User: How does this minibinder sit on its target, a bacterial methyltransferase type 12?

Target: MIIHRLIARHLKHRDDAEFYVLQAQDALRWIERQGVAVGPGLRVLDLGCGHGQFGGQFVARGCEVTFGDAVNILHDEFRSQRFVEVNLDTDDYAKLGQQDLVICSNVLEHLAKPRQFLEQAATLLRPGGHLYLSWTNWLSPWGGHDFSPFHYLGARRGVRLWSRLTGRTSDHTVFVNLFPTYIGQVLGWVRELPDLEVRRVAPRYYPEFAFLMKLPLLREFLAWNCALLLVRR

Starting binder: QSPIEQLFDKLFALLQVGEDDDDEKIDKAVDAVADFYLKNLPNGLSDLELAYAISLAVAQDAKDDGDDAYAFGKEVVAAEYYLGEQ

Computed backbone of the complex, before any changes:
């Protein structure tokens, strides 16, 4: 019942800036429920920050926030915060450690080298620090972003059909700036990384159904967006 | 044969053209689907019915390749789209 309402809501509210703020607020509350003390004294790095909506929630809680992205497009209200230009696929950004929390929301599926990112992200954390990740799962109804659900037909067949039907050109090109990303794959990489441990994994939009993440094949289709909280050993 | 069944057949035929085939073969199959869909759009196919047909065609293609687990996953997605019509 809830799942079909979320599908309809996504069809109507894609690209709604207010929706992104609500997602960020929900994610912050979810992080707090896992035991992270969000407030003054917490050092936060927002990687792939975009306009700063996610990191901005932590600014509002009195955290010390640094924003990182390839291009500074922060909303004006966040431009007084530290900004660092960083390319997550090519740069050595380990010098940005020692963070209490690194947040990286809806970035992972856009990285050409996501495993290398995870390895470097571990170095950004103090021991006992947390890494929050979220991404849209490729096999979910929204894995193709603006050309969903045509992504199920493949990167060439699907995108071309979508373009032919809509007269539009996608902002995303598969294997250039959008890479099929799977929950099982990411969890497998983390299992092989000695410095990171999974604290919690859940469907971002319905975290009360975290038991779905124990279902290897079904989680890929049912968790539209995966929220993953990691801790540095 | 209903419009959604014909759409399914054309989507399934598109899936038989490989992602690594030349552009002419891909574009021809894409145009066959698009021309049919656009010609029959006034007959009441919704965006969710299109998503449903895509999911079922991919599921059938996966079954034909022996990937029953992936096919089952796509059938679950098809059910999600179907329920979303309500």
């Amino acid at each position: 019942m809830i799942i079909h309402r979320l599908i309809a809501r996504h069809l109507k509210h894609r690209d709604d800036a207010e929706f992104y703020v609500l997602q960020a607020q929900d994610a912050l509350r979810w992080i707090e429920r896992q035991g992270v003390a969000v407030g003054p004294g917490l050092r936060v790095l927002d990687l792939g920050c975009g306009h700063g909506q996610f990191g901005g929630q932590f600014v509002a809680r009195g955290c010390e926030v640094t924003f990182g992205d390839a291009v500074n497009i922060l909303h004006d209200e966040f431009r007084s915060q530290r900004f660092v230009e960083v390319n997550l696929d090519t740069d050595d950004y380990a010098k940005l450690g020692q963070q209490d929390l690194v947040i990286c929301s809806n970035v992972l599926e856009h990285l050409a080298k996501p495993r290398q990112f995870l390895e470097q992200a571990a170095t950004l954390l103090r021991p006992g620090g947390h890494l929050y990740l979220s991404w849209t799962n490729w096999l979910s109804p929204w894995g193709g972003h603006d050309f969903s659900p045509f992504h199920y037909l493949g990167a060439r067949r699907g995108v071309r059909l979508w373009s032919r039907l809509t007269g539009r050109t996608s902002d995303h090109t598969v294997f250039v700036n959008l890479f099929p990303t799977y929950i099982g794959q990411v969890l497998g990489w983390v299992r092989e990384l000695p410095d990171l441990e999974v604290r919690r994994v859940a469907p971002r939009y319905y975290p009360e159904f975290a038991f779905l993440m124990k279902l290897p094949l079904l989680r890929e289709f049912l968790a539209w967006n995966c929220a993953l909280l990691l801790v540095r050993r | 044969q209903s419009p959604i069944e014909q759409l399914f057949d054309k989507l399934f035929a598109l899936l038989q053209v490989g992602e690594d085939d030349d552009d002419e073969k891909i574009d021809k199959a894409v145009d066959a689907v698009a021309d049919f869909y656009l010609k029959n759009l006034p007959n009441g196919l919704s965006d969710l019915e299109l998503a449903y047909a895509i999911s079922l065609a991919v599921a059938q293609d996966a079954k034909d390749d022996g990937d029953d687990a992936y096919a089952f996953g796509k059938e679950v997605v098809a059910a999600e789209y179907y329920l979303g019509e309500q």

Reply: Structures and binding outcomes here are all computed predictions, with no experimental measurement behind them. The binder has four helices. Its first two helices and their connecting loop meet a helical stretch of the target bearing Arg156, Arg157, Arg160 and Arg164, offering both acidic and nonpolar side chains. Helices 3 and 4 cover a greasier surface, including the target's Phe150, Tyr152 and Phe221.

User: What does the binder edit E19I do?

Reply: Predicted affinity is much lower. The binder's loop residue Glu19 forms a salt bridge with target Arg157 and hydrogen-bonds to the target backbone from Ala155 to Arg157. Isoleucine has neither charge nor a side-chain acceptor, which probably explains the drop. Only its backbone hydrogen bond to Arg156 survives.

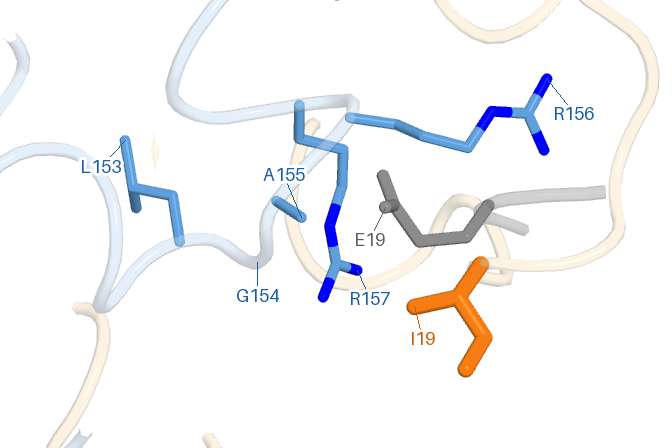
E19I beside target Ala155, Arg156 and Arg157, with the old side chain gray, the new one orange and target residues blue. Each close-up shows one of several predicted models, with close polar atoms joined by dashes; some don't hold up in repeat predictions, and the text doesn't count them.

User: What about D21E, V33Q, S55Y and Y70V together?

Reply: This mutant is expected to be a far weaker binder, and it cannot be placed reliably. Originally, binder Asp21 bonds through its backbone to target Arg156, Val33 touches target Leu161, Ser55 grazes target Tyr152, and Tyr70 rests against target Leu139 and Phe221. Lost nonpolar contact or crowding could be responsible, but no edit is isolated.

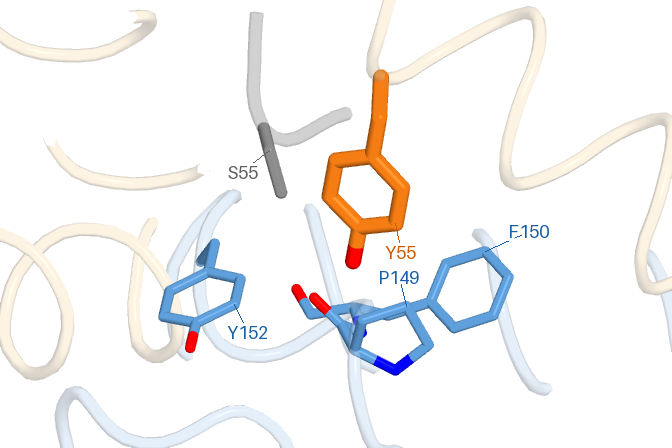
S55Y overlaid on the starting pose, near target Pro149, Phe150 and Tyr152.

User: And G73R, in helix 4?

Reply: Predicted binding is reduced. Binder Gly73 just brushes target Phe221, and arginine finds no lasting partner. The binder shifts, and its Tyr70 and Phe72 lose their hydrophobic contacts, suggesting that a long, charged side chain fits poorly here.

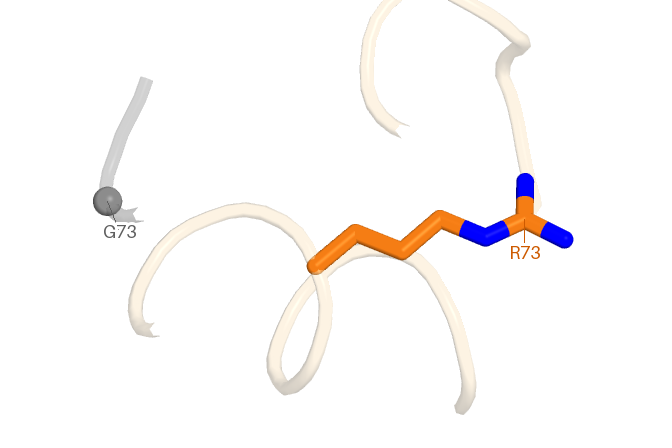
G73R with the earlier binder overlaid on the mutant's pose, and no target residue near enough to draw.

User: How does L14P fare?

Reply: Predicted affinity is far lower, and no dependable binding arrangement emerges. Leu14, in the binder's first helix, lies against target Arg157. Proline lacks the backbone NH that a helix uses, so it may distort the segment approaching that arginine.

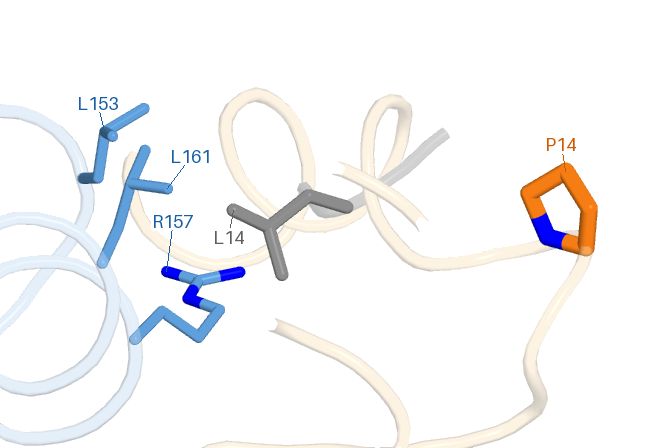
L14P overlaid on the starting pose, near target Leu153, Arg157 and Leu161.

User: What happens with E19L?

Reply: Predicted binding is greatly reduced. Like isoleucine, leucine keeps just the backbone bond to target Arg156, and the binder's Tyr70 and Phe72 also lose contacts. The missing carboxylate seems to matter more than the shape of its nonpolar replacement.

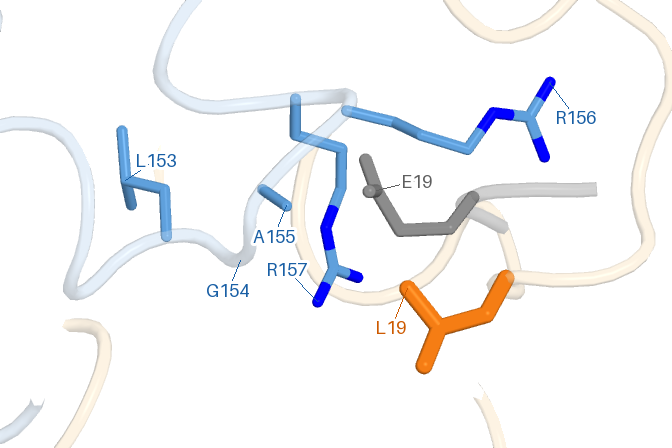
E19L beside target Leu153 through Arg157.

User: And E19M with I54L and E80K?

Reply: A much weaker binder is expected, with no trustworthy placement. The edits remove the binder's Glu19 carboxylate, reshape Ile54 where it meets target Phe150 and Leu153, and reverse the charge at Glu80, beside target Ile3. The earlier mutants make E19M a suspect, though the others may contribute.

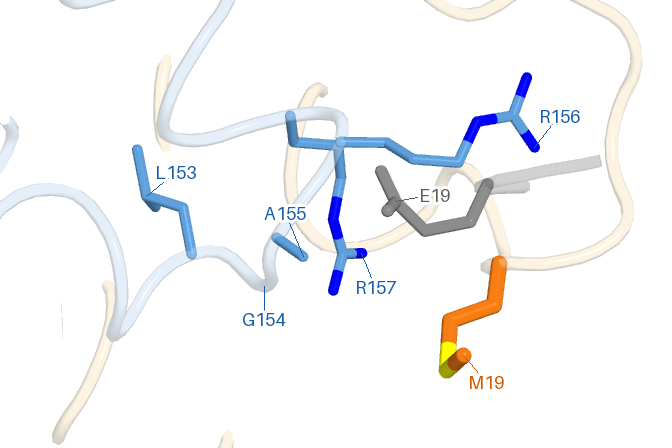
E19M near target Ala155, Arg156 and Arg157.

User: What comes of L14F, D35A and L38N?

Reply: Predicted binding is essentially unchanged. Binder Phe14 keeps leucine's contact with target Arg157 and also reaches Leu153 and Leu161. Meanwhile, D35A removes a salt bridge to target Arg164, and L38N gives up contact with target Leu165. Gains and losses may cancel, or each may be small. The starting design remains the running best.

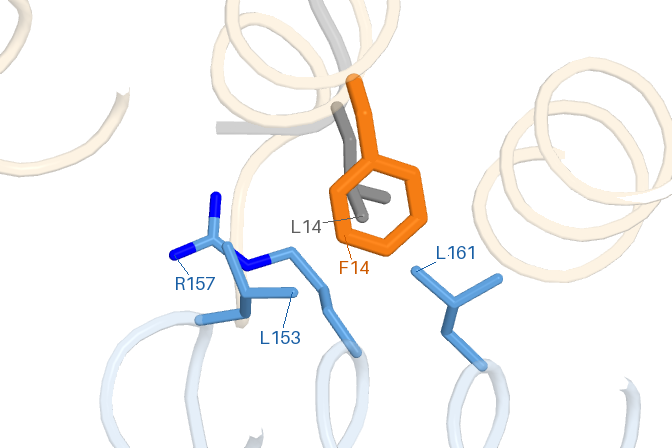
L14F among target Leu153, Arg157 and Leu161.

User: What about D31N alone?

Reply: Predicted affinity stays about level, so the edit is not kept. In the binder's helix 2, Asp31's salt bridge to target Arg164 becomes a hydrogen bond from asparagine. A neutral partner apparently suffices, perhaps because binder Asp35 still pairs with that arginine.

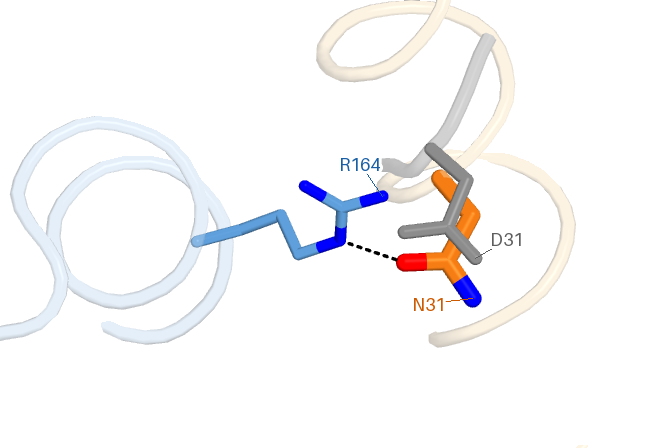
D31N beside target Arg164.

User: What does K74Q do?

Reply: Predicted affinity is higher, and this mutant becomes the running best. Gln74, in the binder's helix 4, lies against target Tyr152 and Phe221 just as lysine does. Elsewhere, binder Val30 gains contact with target Arg164, while Ala51 and Tyr81 lose contacts with target prolines. The contacts don't explain the gain, but shedding a positive charge may suit this nonpolar patch on an arginine-rich target.

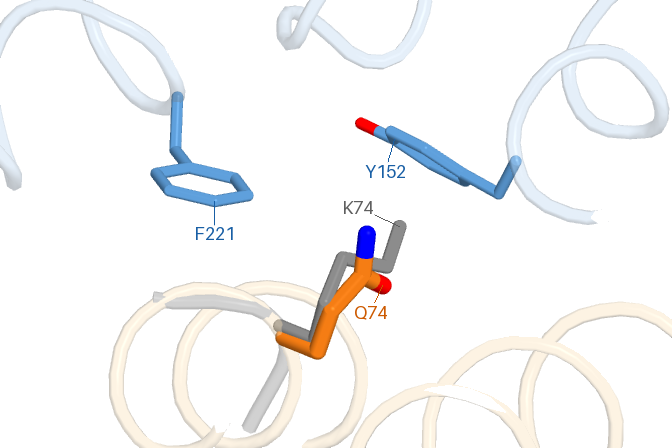
K74Q beside target Tyr152 and Phe221.

User: Starting from that, what about E19L, D27Q and V77F?

Reply: Predicted binding is sharply reduced. Binder Phe77 adds target Pro141 and Tyr152 to valine's contact with Phe221. However, Leu19 again lacks glutamate's polar network, and Gln27 only skims target Arg160, where aspartate makes a salt bridge. E19L does comparable harm alone, so the other edits are hard to judge.

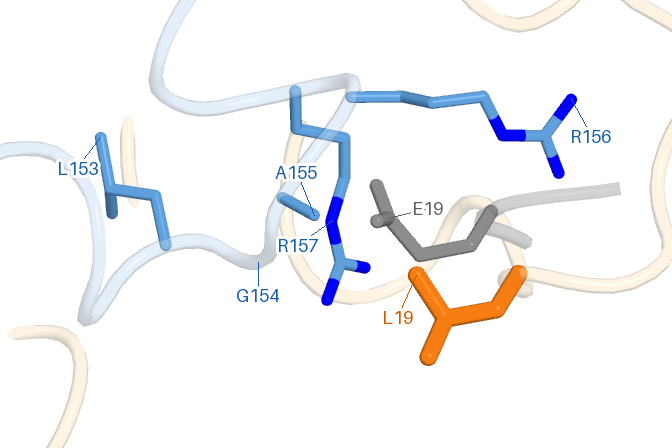
E19L near target Gly154 through Arg157.

User: And E19D, L83E and E85M?

Reply: This mutant is expected to be a stronger binder, and all three edits carry forward in the running best. Though shorter, binder Asp19 preserves glutamate's hydrogen bonds and its salt bridge to target Arg157. Glu83 touches target His4, where leucine has no steady contact, while position 85 stays unengaged. Binder Glu80 also gains a hydrogen bond to the backbone of His4. The credit cannot be divided, but position 19 evidently accepts either acid.

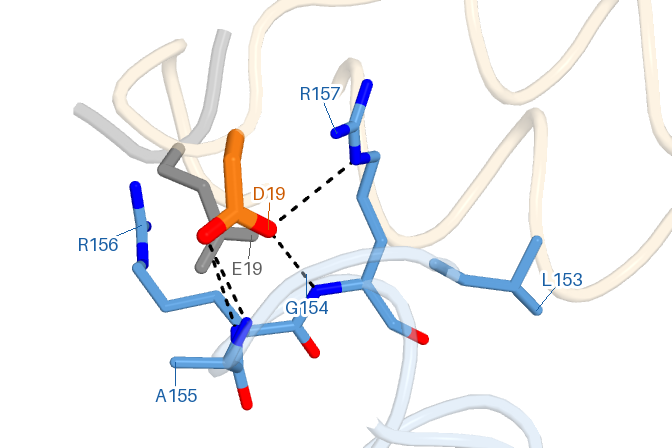
E19D beside target Ala155, Arg156 and Arg157.

User: How do D21N, D23S, A69L and E80D compare?

Reply: Predicted binding is about the same, and the running best stands. Binder Asn21 loses the backbone bond to target Arg156, Ser23 gives up salt bridges to Arg156 and Arg160, and Asp19 loses part of its network. Leu69 touches target Leu217 as alanine does. Asp80 adds a further hydrogen bond to target His4, possibly offsetting the losses.

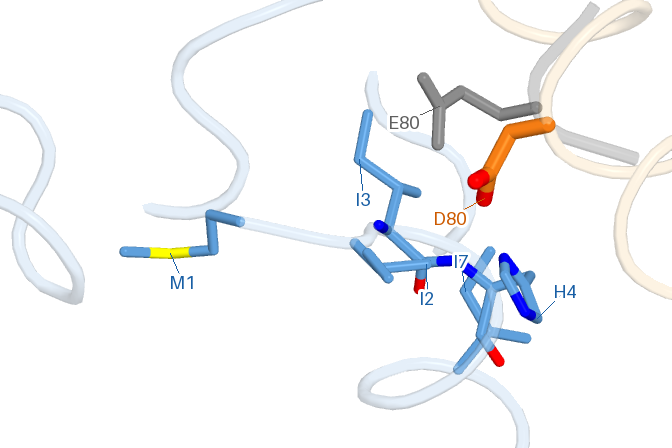
E80D near target Met1, Ile3 and His4.

User: What about L15F, L50Y, A69L and V77P?

Reply: Predicted affinity is much lower. Binder Phe15 adds side-chain contact with target Arg157, and Tyr50 extends from target Phe150 to Leu165. But the binder shifts: positions 69 and 77 leave target Leu217 and Phe221, and Tyr70, Phe72 and Gln74 lose contacts too. Proline disrupting helix 4 is a plausible cause, though it is not tested alone.

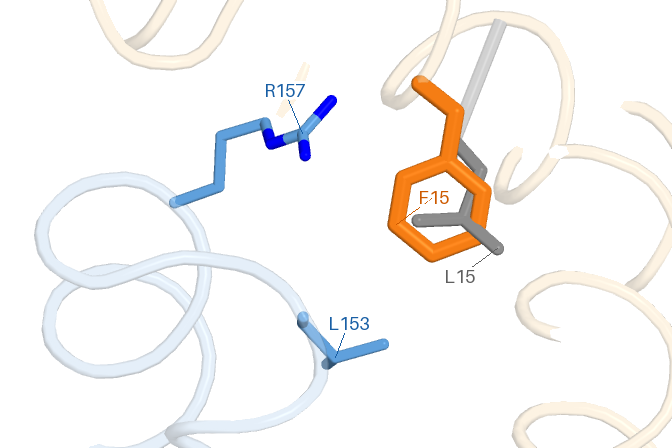
L15F beside target Leu153 and Arg157.

User: And A51I, S55L and E80W?

Reply: Predicted binding shows no real change, so these are left behind. Binder Ile51 and Leu55 make fuller contact with target Pro149 and Tyr152 than the small residues they replace. Trp80 trades target Met1, Ile3 and His4 for Trp224, while binder Ala69 and Val76 lose contacts. Added hydrophobic bulk brings no net gain here.

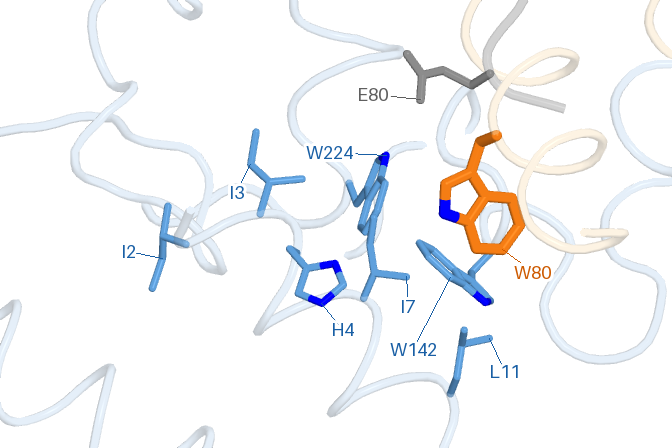
E80W near target Ile3, His4 and Trp224.

User: What do D47E, Q74M, E80L and G84A give?

Reply: Predicted binding is improved, making this the running best. Binder Met74 keeps glutamine's contacts with target Tyr152 and Phe221, and Val77 now reaches Tyr152 as well. Leu80 drops the contacts at the target's N-terminus and only grazes Leu222. Position 47 remains unengaged, and Ala84 loses glycine's faint contact with target His4. Methionine may suit the aromatic patch, and alanine may steady the helix, but neither effect is isolated.

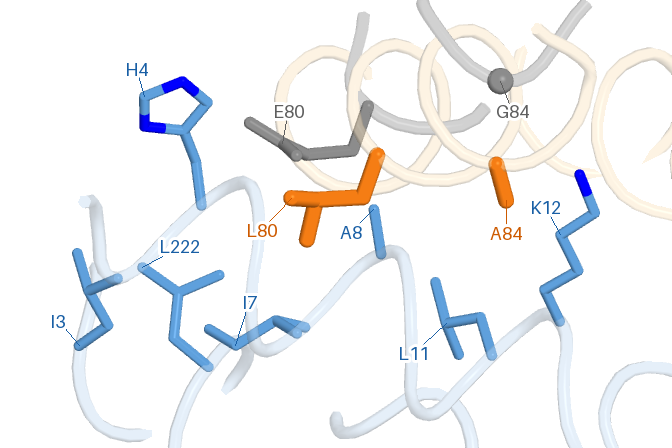
E80L and G84A near target Ile3, His4 and Leu222.

User: Which design is best overall?

Reply: That mutant, which carries E19D, D47E, K74M, E80L, L83E, G84A and E85M relative to the start. Its predicted affinity is much higher than the starting design's, and its interface is modelled with confidence.

Final binder: QSPIEQLFDKLFALLQVGDDDDDEKIDKAVDAVADFYLKNLPNGLSELELAYAISLAVAQDAKDDGDDAYAFGMEVVAALYYEAMQ

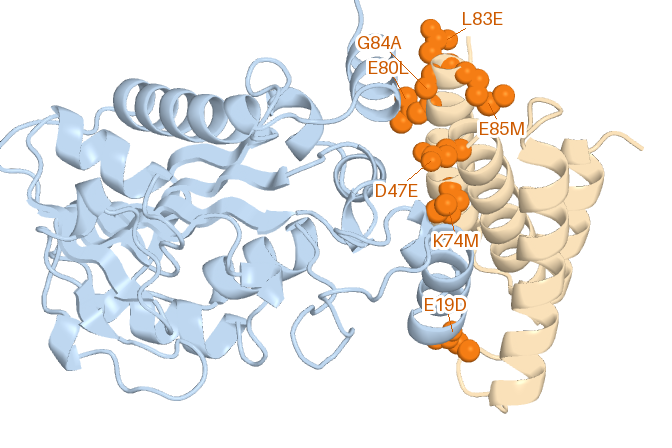
The final complex, with the target pale blue, the binder pale orange and side chains that differ from the start as orange spheres.

User: So what does this target want from a binder?

Reply: The predictions favor an acid at binder position 19, either aspartate or glutamate, to pair with target Arg157 and accept hydrogen bonds from the nearby backbone. Binder Asp23, Asp27, Asp31 and Asp35 meet the other arginines, but appear more negotiable: mutants lacking the charge at 23, 31 or 35 hold level.

They also favor a nonpolar face. Binder Leu11, Leu15, Leu50 and Ile54 cover target Phe150 and Leu153, while Val30 and Val33 meet Leu161. In helix 4, Tyr70, Phe72, Val76 and Val77 engage the patch around target Phe221, where an uncharged glutamine or methionine at 74 is preferred to lysine. Position 80 tolerates varied side chains.

The predictions argue against nonpolar residues at 19, arginine in place of Gly73, and proline at 14 and probably 77. Extra contacts alone do not ensure stronger predicted binding, especially when the acidic anchor or the seating of helix 4 is lost.